# Designing a minibinder for cobalamin adenosyltransferase

A tyrosine projects from a helix of the target, cobalamin adenosyltransferase, into a largely hydrophobic site with charged edges. A helical minibinder of 93 residues lies across it. Structures and outcomes here are all computed, and none comes from a binding experiment.

Target sequence: MTELTYSFQQNTVTLDLAKKMLEKAEEKGKELGMKFAISIVDKAGNLKAFSAMDGAPVLALEIAQNKAFSAAAYNRATHEWYDRLKDDPPLMEGLVHTNRLVIFGGGYPIQLNGECIGGIGVSGGHYTHDMQVCEAALELLAETVKEA

Starting binder: GLRTYDDVFALLNRLSTRRLSRAEFDEFFFSSDRAQQAYIAMAAASQFADVAEEEDGPDSPLARRYRRFYRRQERRFIRILLASFEEWLRARQ

In silico complex, binder last:
């Protein structure tokens, strides 16, 4: 007996968690002496929360959002594209022109108990610093894994 | 090289016949989707070249391939940046 399913449930990041992640990222930015834009998107890739530290480059605002979107949409950290594309340079060289897709570091999926619930993106420095800021925010999830 | 937004601001001021404030540069750059997209492609190419060089060595075939690609994207970005800036200036006359 086969029935048509009309809908399904998905978990997504709460505003409460998103705001705490922004605070952690901002703290890390201050430790680095740098100014960042920080974006949190929900499971569907829609903007959930955003912070631009005073002095963040104007370009960083859109890039941070695209990094968060890319990471959530593909459930893949944006720096991990290197390992998937390095041996297919023509594909890599074509993908850098894809709208909204970011294939360089500074975007991470937000994962809880193996499930992607959103994405975080950070821009404002060199991509390695952007990654450090993301990682600082993501430590909150490692600290809270057993609460659910 | 052009690794940060401040590097781009400095470059445009060096190549332009008129000096820009940061506010003018911000307004210009935010208005140009072409310049923003070209910058993003250059940033991706830069990371791939950096990682290939670090993992395989600066003279490896992969590092050389991505370094060449990065230099193409850098030249493309500069060309788009300057053309977009000239269009922006004319629109403000």
């Amino acid at each position: 007996m086969t029935e048509l399913t009309y809908s399904f449930q998905q978990n997504t990041v709460t505003l409460d968690l998103a705001k705490k992640m922004l605070e952690k990222a901002e703290e890390k930015g201050k430790e680095l002496g740098m100014k960042f834009a920080i974006s949190i998107v929900d499971k569907a890739g829609n903007l959930k929360a955003f912070s631009a530290m005073d002095g963040a480059p104007v370009l960083a605002l859109e890039i941070a959002q695209n990094k968060a979107f890319s990471a959530a949409a593909y459930n893949r950290a944006t720096h991990e594209w290197y390992d998937r594309l390095k041996d297919d340079p023509p594909l890599m060289e074509g993908l850098v022109h894809t709208n909204r897709l970011v294939i360089f570091g500074g975007g991470y999926p937000i994962q809880l108990n193996g499930e992607c619930i959103g994405g975080i993106g950070v821009s404002g420095g060199h991509y390695t610093h952007d990654m450090q800021v993301c990682e600082a925010a993501l430590e909150l999830l490692a600290e809270t894994v057993k609460e659910a | 090289g052009l690794r940060t937004y401040d590097d781009v601001f400095a470059l445009l001021n060096r190549l332009s016949t008129r000096r820009l404030s940061r506010a003018e540069f911000d307004e210009f750059f935010f208005s140009s989707d072409r310049a923003q997209q070209a910058y993003i492609a250059m940033a991706a190419a830069s990371q791939f070249a950096d990682v290939a060089e670090e993992e395989d060595g600066p003279d490896s075939p992969l590092a050389r391939r991505y370094r060449r690609f990065y230099r193409r994207q850098e030249r493309r970005f500069i060309r788009i940046l300057l053309a977009s800036f000239e269009e922006w200036l004319r629109a403000r006359q």

Each round makes several replacements in the baseline, the best binder so far, so no single replacement can be credited with an outcome.

## The central helix and its flanks

For binding the target, is the Y5I, A43V and E55W variant an upgrade or a downgrade?

Result: A predicted downgrade, so the baseline stays. In binder helix 1, Y5 covers target P57, V58 and L59, whereas I5 reaches only L59. In the central helix 3, V43 loses alanine's contact with target F104. W55 removes a negative charge near target D83 but only grazes it.

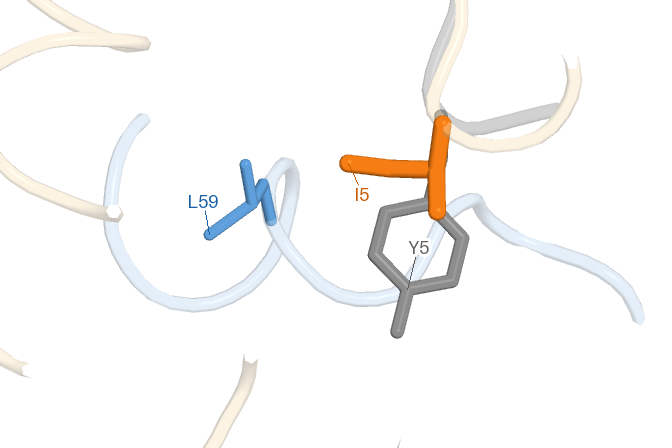
Y5I beside target L59, with the old binder laid onto the new pose, the old side chain gray, the new one orange and the target blue. Throughout, dashed lines are the polar contacts of just the one model drawn; the text follows the consensus of the predictions, so the two can differ.

Is complex formation favoured or disfavoured by A44F and A52N?

Result: Strongly disfavoured in the prediction. These helix 3 alanines sit against the target, A44 at I103 and F104, and A52 at Y82. The variant cannot be placed reliably, perhaps because larger side chains do not fit.

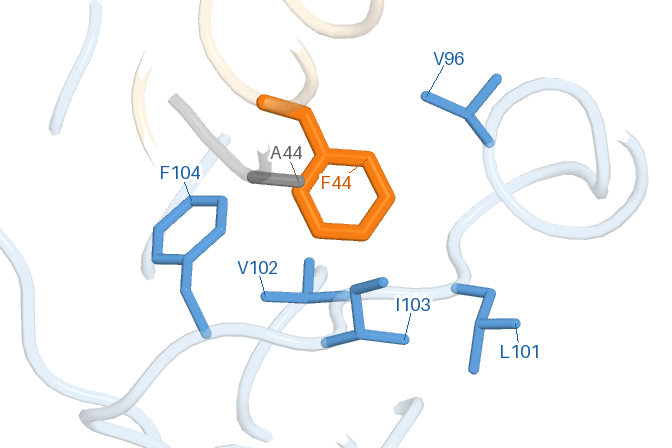
A44F among target V96, I103 and F104.

Do D26V, Y39M and A52V make a better, worse or equivalent binder?

Result: A worse binder, as modelled. In the baseline, D26 of helix 2 meets target V58, Y39 covers target L59 and I63, and A52 faces target Y82. The variant's placement is uncertain, so its contacts offer no explanation.

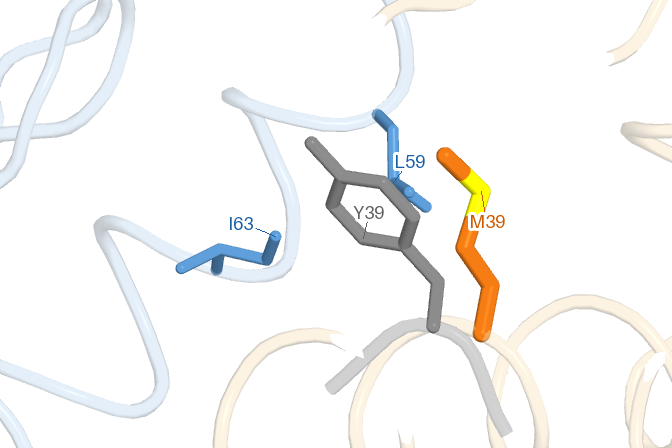
Y39M beside target L59 and I63.

## Around the binder's aromatic side chains

Is the F30K, A45W and F48K variant an improvement over the baseline?

Result: No, it is predicted to be a large step backward. Binder F30 rests on target V58, F48 nestles among target Y82, L85, M92 and I103, and A45 skims target M92. No dependable complex emerges, plausibly because charged lysines suit these hydrophobic surfaces poorly.

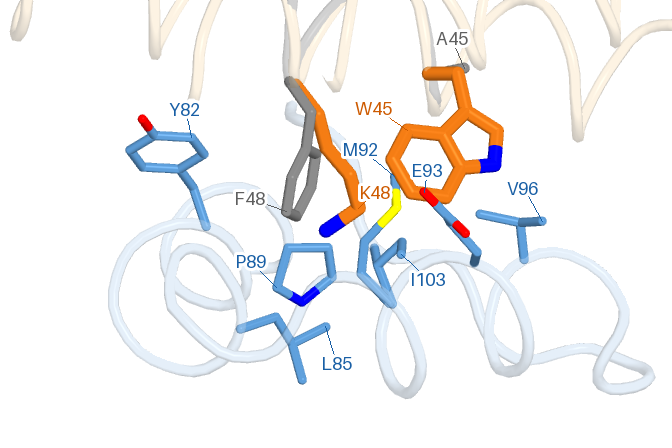
F48K and A45W near target Y82, L85, M92 and I103, with the variant laid onto the earlier pose.

Is binding gained or reduced with D50R and Y66W?

Result: Predicted binding is reduced. Binder R50 gains a hydrogen bond to target H126. In helix 4, W66 keeps tyrosine's packing against target K86, P89 and M92 but loses its hydrogen bonds to the backbone of L85 and K86. The larger ring may fit less well.

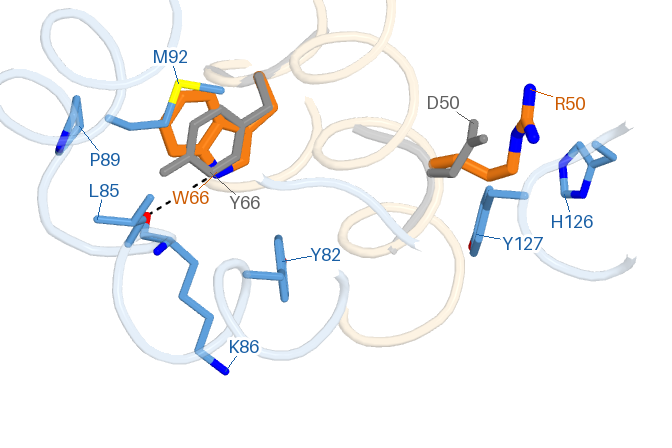
Y66W and D50R with target L85, K86, P89, M92 and H126.

What do Y5P, F48L and F69L do to binding?

Result: They are expected to impair it severely, and the variant has no clear binding position. All three remove aromatic rings, including that of binder F69, which lies over target M92, E93 and V96. Leucines may leave gaps, and proline may disturb helix 1.

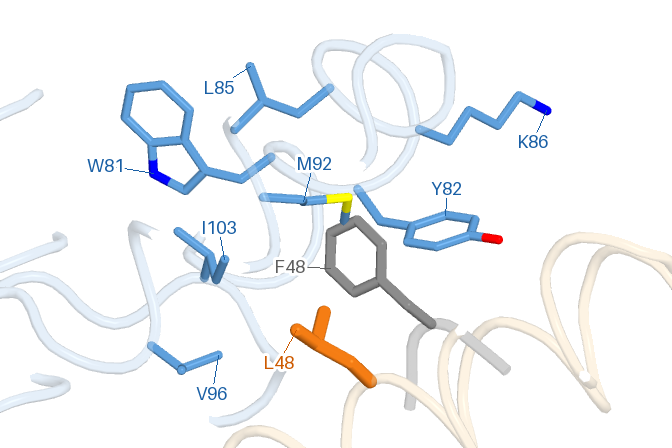
F48L among target Y82, L85, M92 and I103.

Is the A41M, A52W and F69H variant an upgrade or a downgrade?

Result: A large predicted downgrade. The alanines facing target V96 and Y82 become bulky, while the ring over target M92 becomes more polar. Crowding is a possible cause, though the modelled complex is too uncertain to show it.

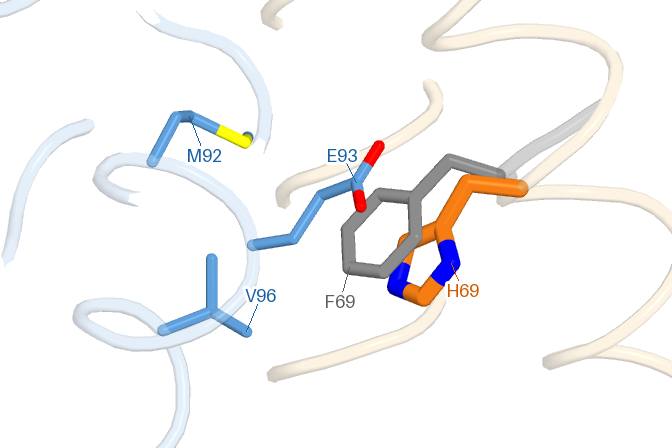
F69H near target M92, E93 and V96, with the variant laid onto the earlier pose.

Is complex formation favoured or disfavoured by Q47F and Q73E?

Result: Favoured in the prediction, and both enter the baseline. Binder F47 gives up glutamine's hydrogen bond to the target G105 backbone, keeps target F104 and Y127, and adds H79, Y82 and I103. A ring seems well suited to this aromatic pocket. Binder E73, like Q73, only brushes target H97.

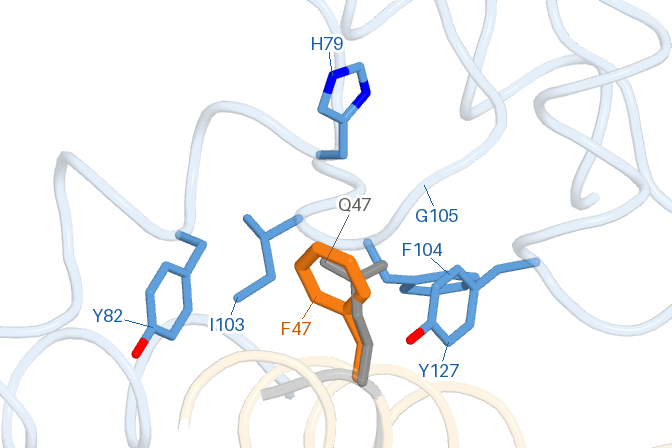
Q47F among target H79, Y82, I103, F104, G105 and Y127.

Do R22Y and Y66F make a better, worse or equivalent binder?

Result: A better binder, as computed, and both are kept. Binder F66 loses tyrosine's hydrogen bonds but adds target Y82 to its contacts with K86, P89 and M92, suggesting that ring fit matters more than the hydroxyl. Binder R22 skims target P57, while Y22 makes no lasting contact.

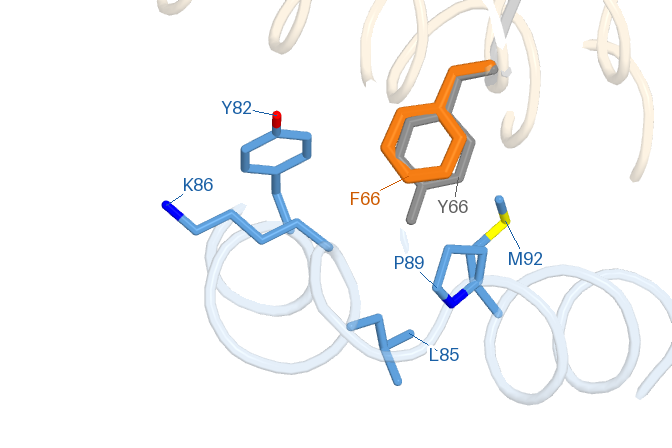
Y66F beside target Y82, K86, P89 and M92.

Is the A43M, F47Q and L62E variant an improvement over the baseline?

Result: No, it is a large predicted step backward. Binder Q47 forms hydrogen bonds to the backbone of target H79 and G105 but lets go of Y82 and I103, probably a poor trade. Binder M43 still meets target F104, and E62 has no stable partner. Binder R65 also loses its salt bridge to target E93.

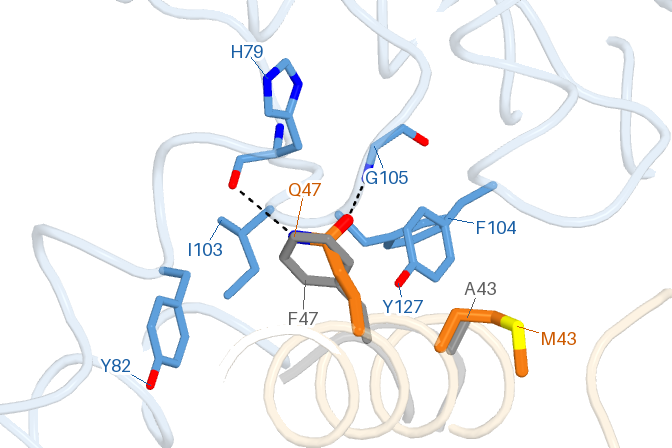
F47Q and A43M with target H79, Y82, I103, F104 and G105.

Is binding gained or reduced with F48M, E55N and F66Y?

Result: Modelled binding is greatly reduced. Binder M48 touches the same residues as F48, though a flexible chain may fill the space less well. Binder Y66 regains its hydrogen bonds but loses target Y82 and P89, and N55 hardly reaches target Y82.

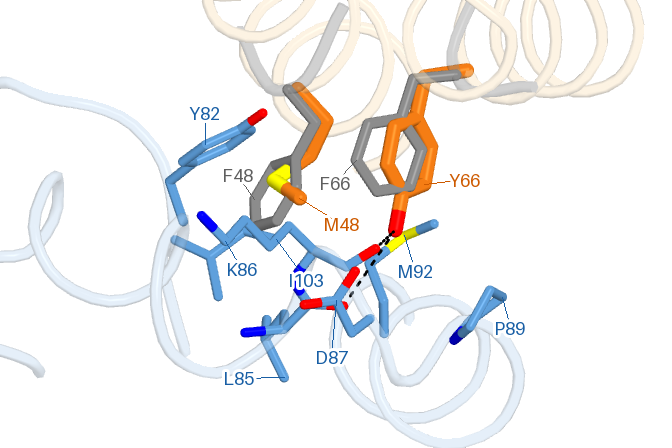
F48M and F66Y near target Y82, L85, K86, P89 and M92.

## Between the rim and the centre

What do Q37R and E55R do to binding?

Result: They are predicted to enhance it, and both join the baseline. Binder E55 puts a negative charge beside target D83. R55 turns that likely repulsion into a salt bridge and also lies against target Y82. Binder R37 makes fuller contact with target N99 than glutamine does.

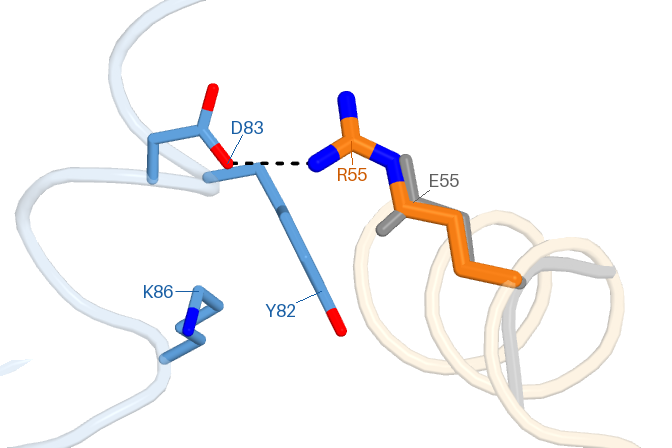
E55R beside target Y82, D83 and K86.

Is the Y5P, F48L and D50R variant an upgrade or a downgrade?

Result: A steep predicted downgrade. Binder L48 keeps target M92 and I103 but no longer reaches Y82 or L85, suggesting an underfilled pocket. Binder R50 loses aspartate's hydrogen bond to target Y127. Although P5 adds contact with target L59, nearby binder R3 releases target H126.

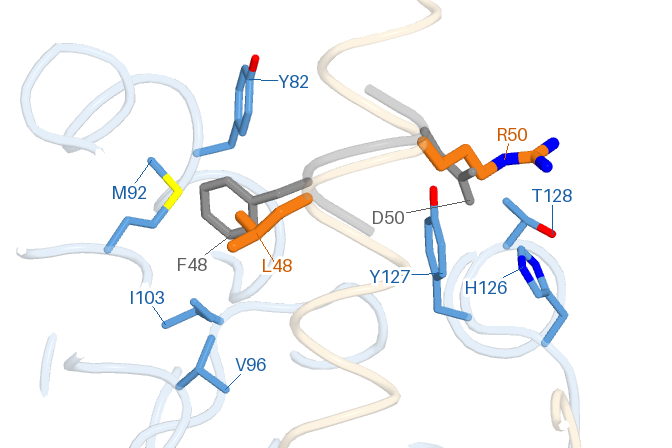
F48L and D50R with target Y82, M92, I103, H126 and Y127.

Is complex formation favoured or disfavoured by Y5Q, Q36R and I40T?

Result: Favoured, as modelled, and all three are carried forward. Binder Q5 stays against target P57 and adds a hydrogen bond to the L59 backbone. Binder R36 keeps target L59 and gains a salt bridge to E62, while T40 keeps target F104 but loses I63. The new polar pairings may outweigh the lost packing.

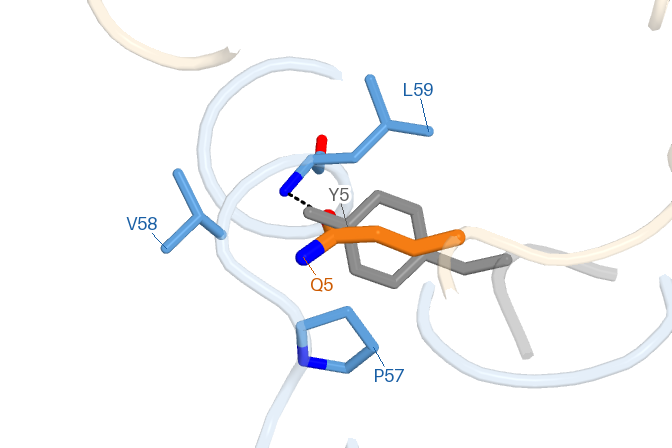
Y5Q beside target P57, V58 and L59.

Do T4N, L11A and F29L make a better, worse or equivalent binder?

Result: A better binder by prediction, and the new baseline. Binder positions 4 and 11 have no lasting target contact before or after, and L29 meets target L59 as F29 does. Binder Q5 gains packing against target L59, while F30 loses target V58. These shifts do not clearly explain the gain.

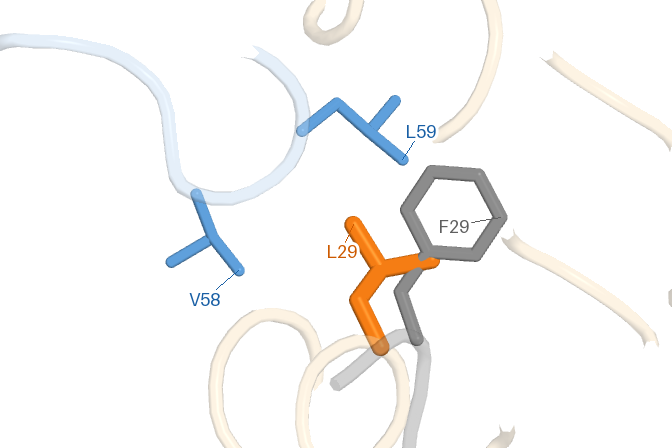
F29L beside target V58 and L59.

Is the D26E, A44L and R65V variant an improvement over the baseline?

Result: No, it is computed to be a large step backward, with no trustworthy placement. Leucine may be too large where binder A44 meets target V96 and F104. Valine cannot form the salt bridge that binder R65 makes to target E93, and the effect of E26 near target V58 is unclear.

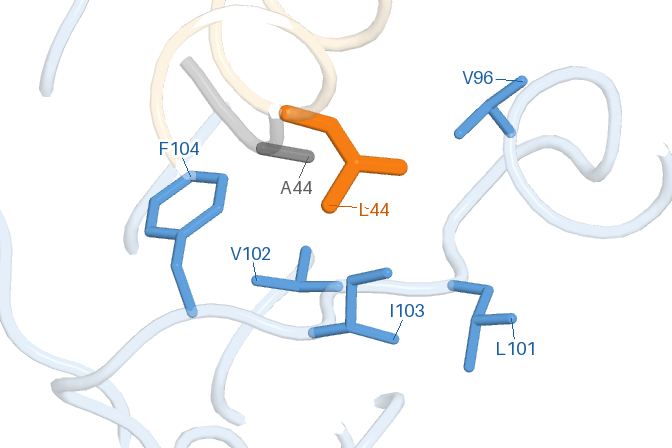
A44L among target V96, I103 and F104.

## The whole interface

The best design comes from the round with T4N, L11A and F29L, and also carries Y5Q, R22Y, Q36R, Q37R, I40T, Q47F, E55R, Y66F and Q73E. It is predicted to bind far better than the start, with a confidently modelled interface.

Final binder: GLRNQDDVFAALNRLSTRRLSYAEFDEFLFSSDRARRAYTAMAAASFFADVAEERDGPDSPLARRFRRFYRREERRFIRILLASFEEWLRARQ

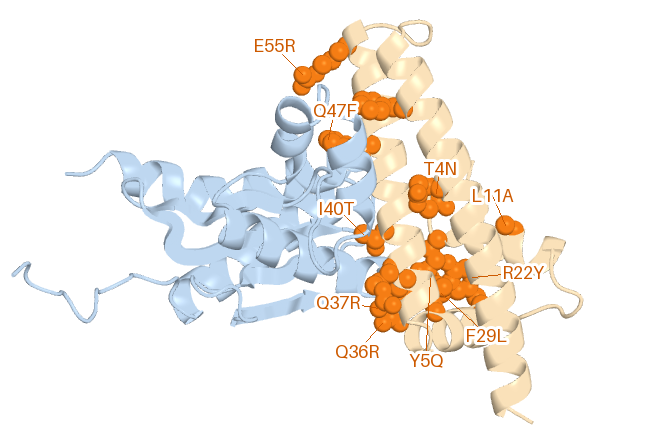
The final complex, with the target pale blue, the binder pale orange and side chains that differ from the start as orange spheres.

What does this target want from a binder? The predictions favour phenylalanines at binder positions 47, 48 and 66 around target Y82, with F69 covering target M92 and V96. They favour small side chains where helix 3 lies close to the target, especially alanine at 44 and 52. At the rim, they favour binder arginines at 36, 55 and 65, opposite target E62, D83 and E93, and a glutamine at 5 that bonds to the target backbone.

The predictions argue against enlarging the alanines at 41, 43, 44 and 52, replacing the rings at 48 and 69, or trading packing for hydrogen bonds at 47 and 66. Because the replacements come in groups, each of these preferences remains an inference.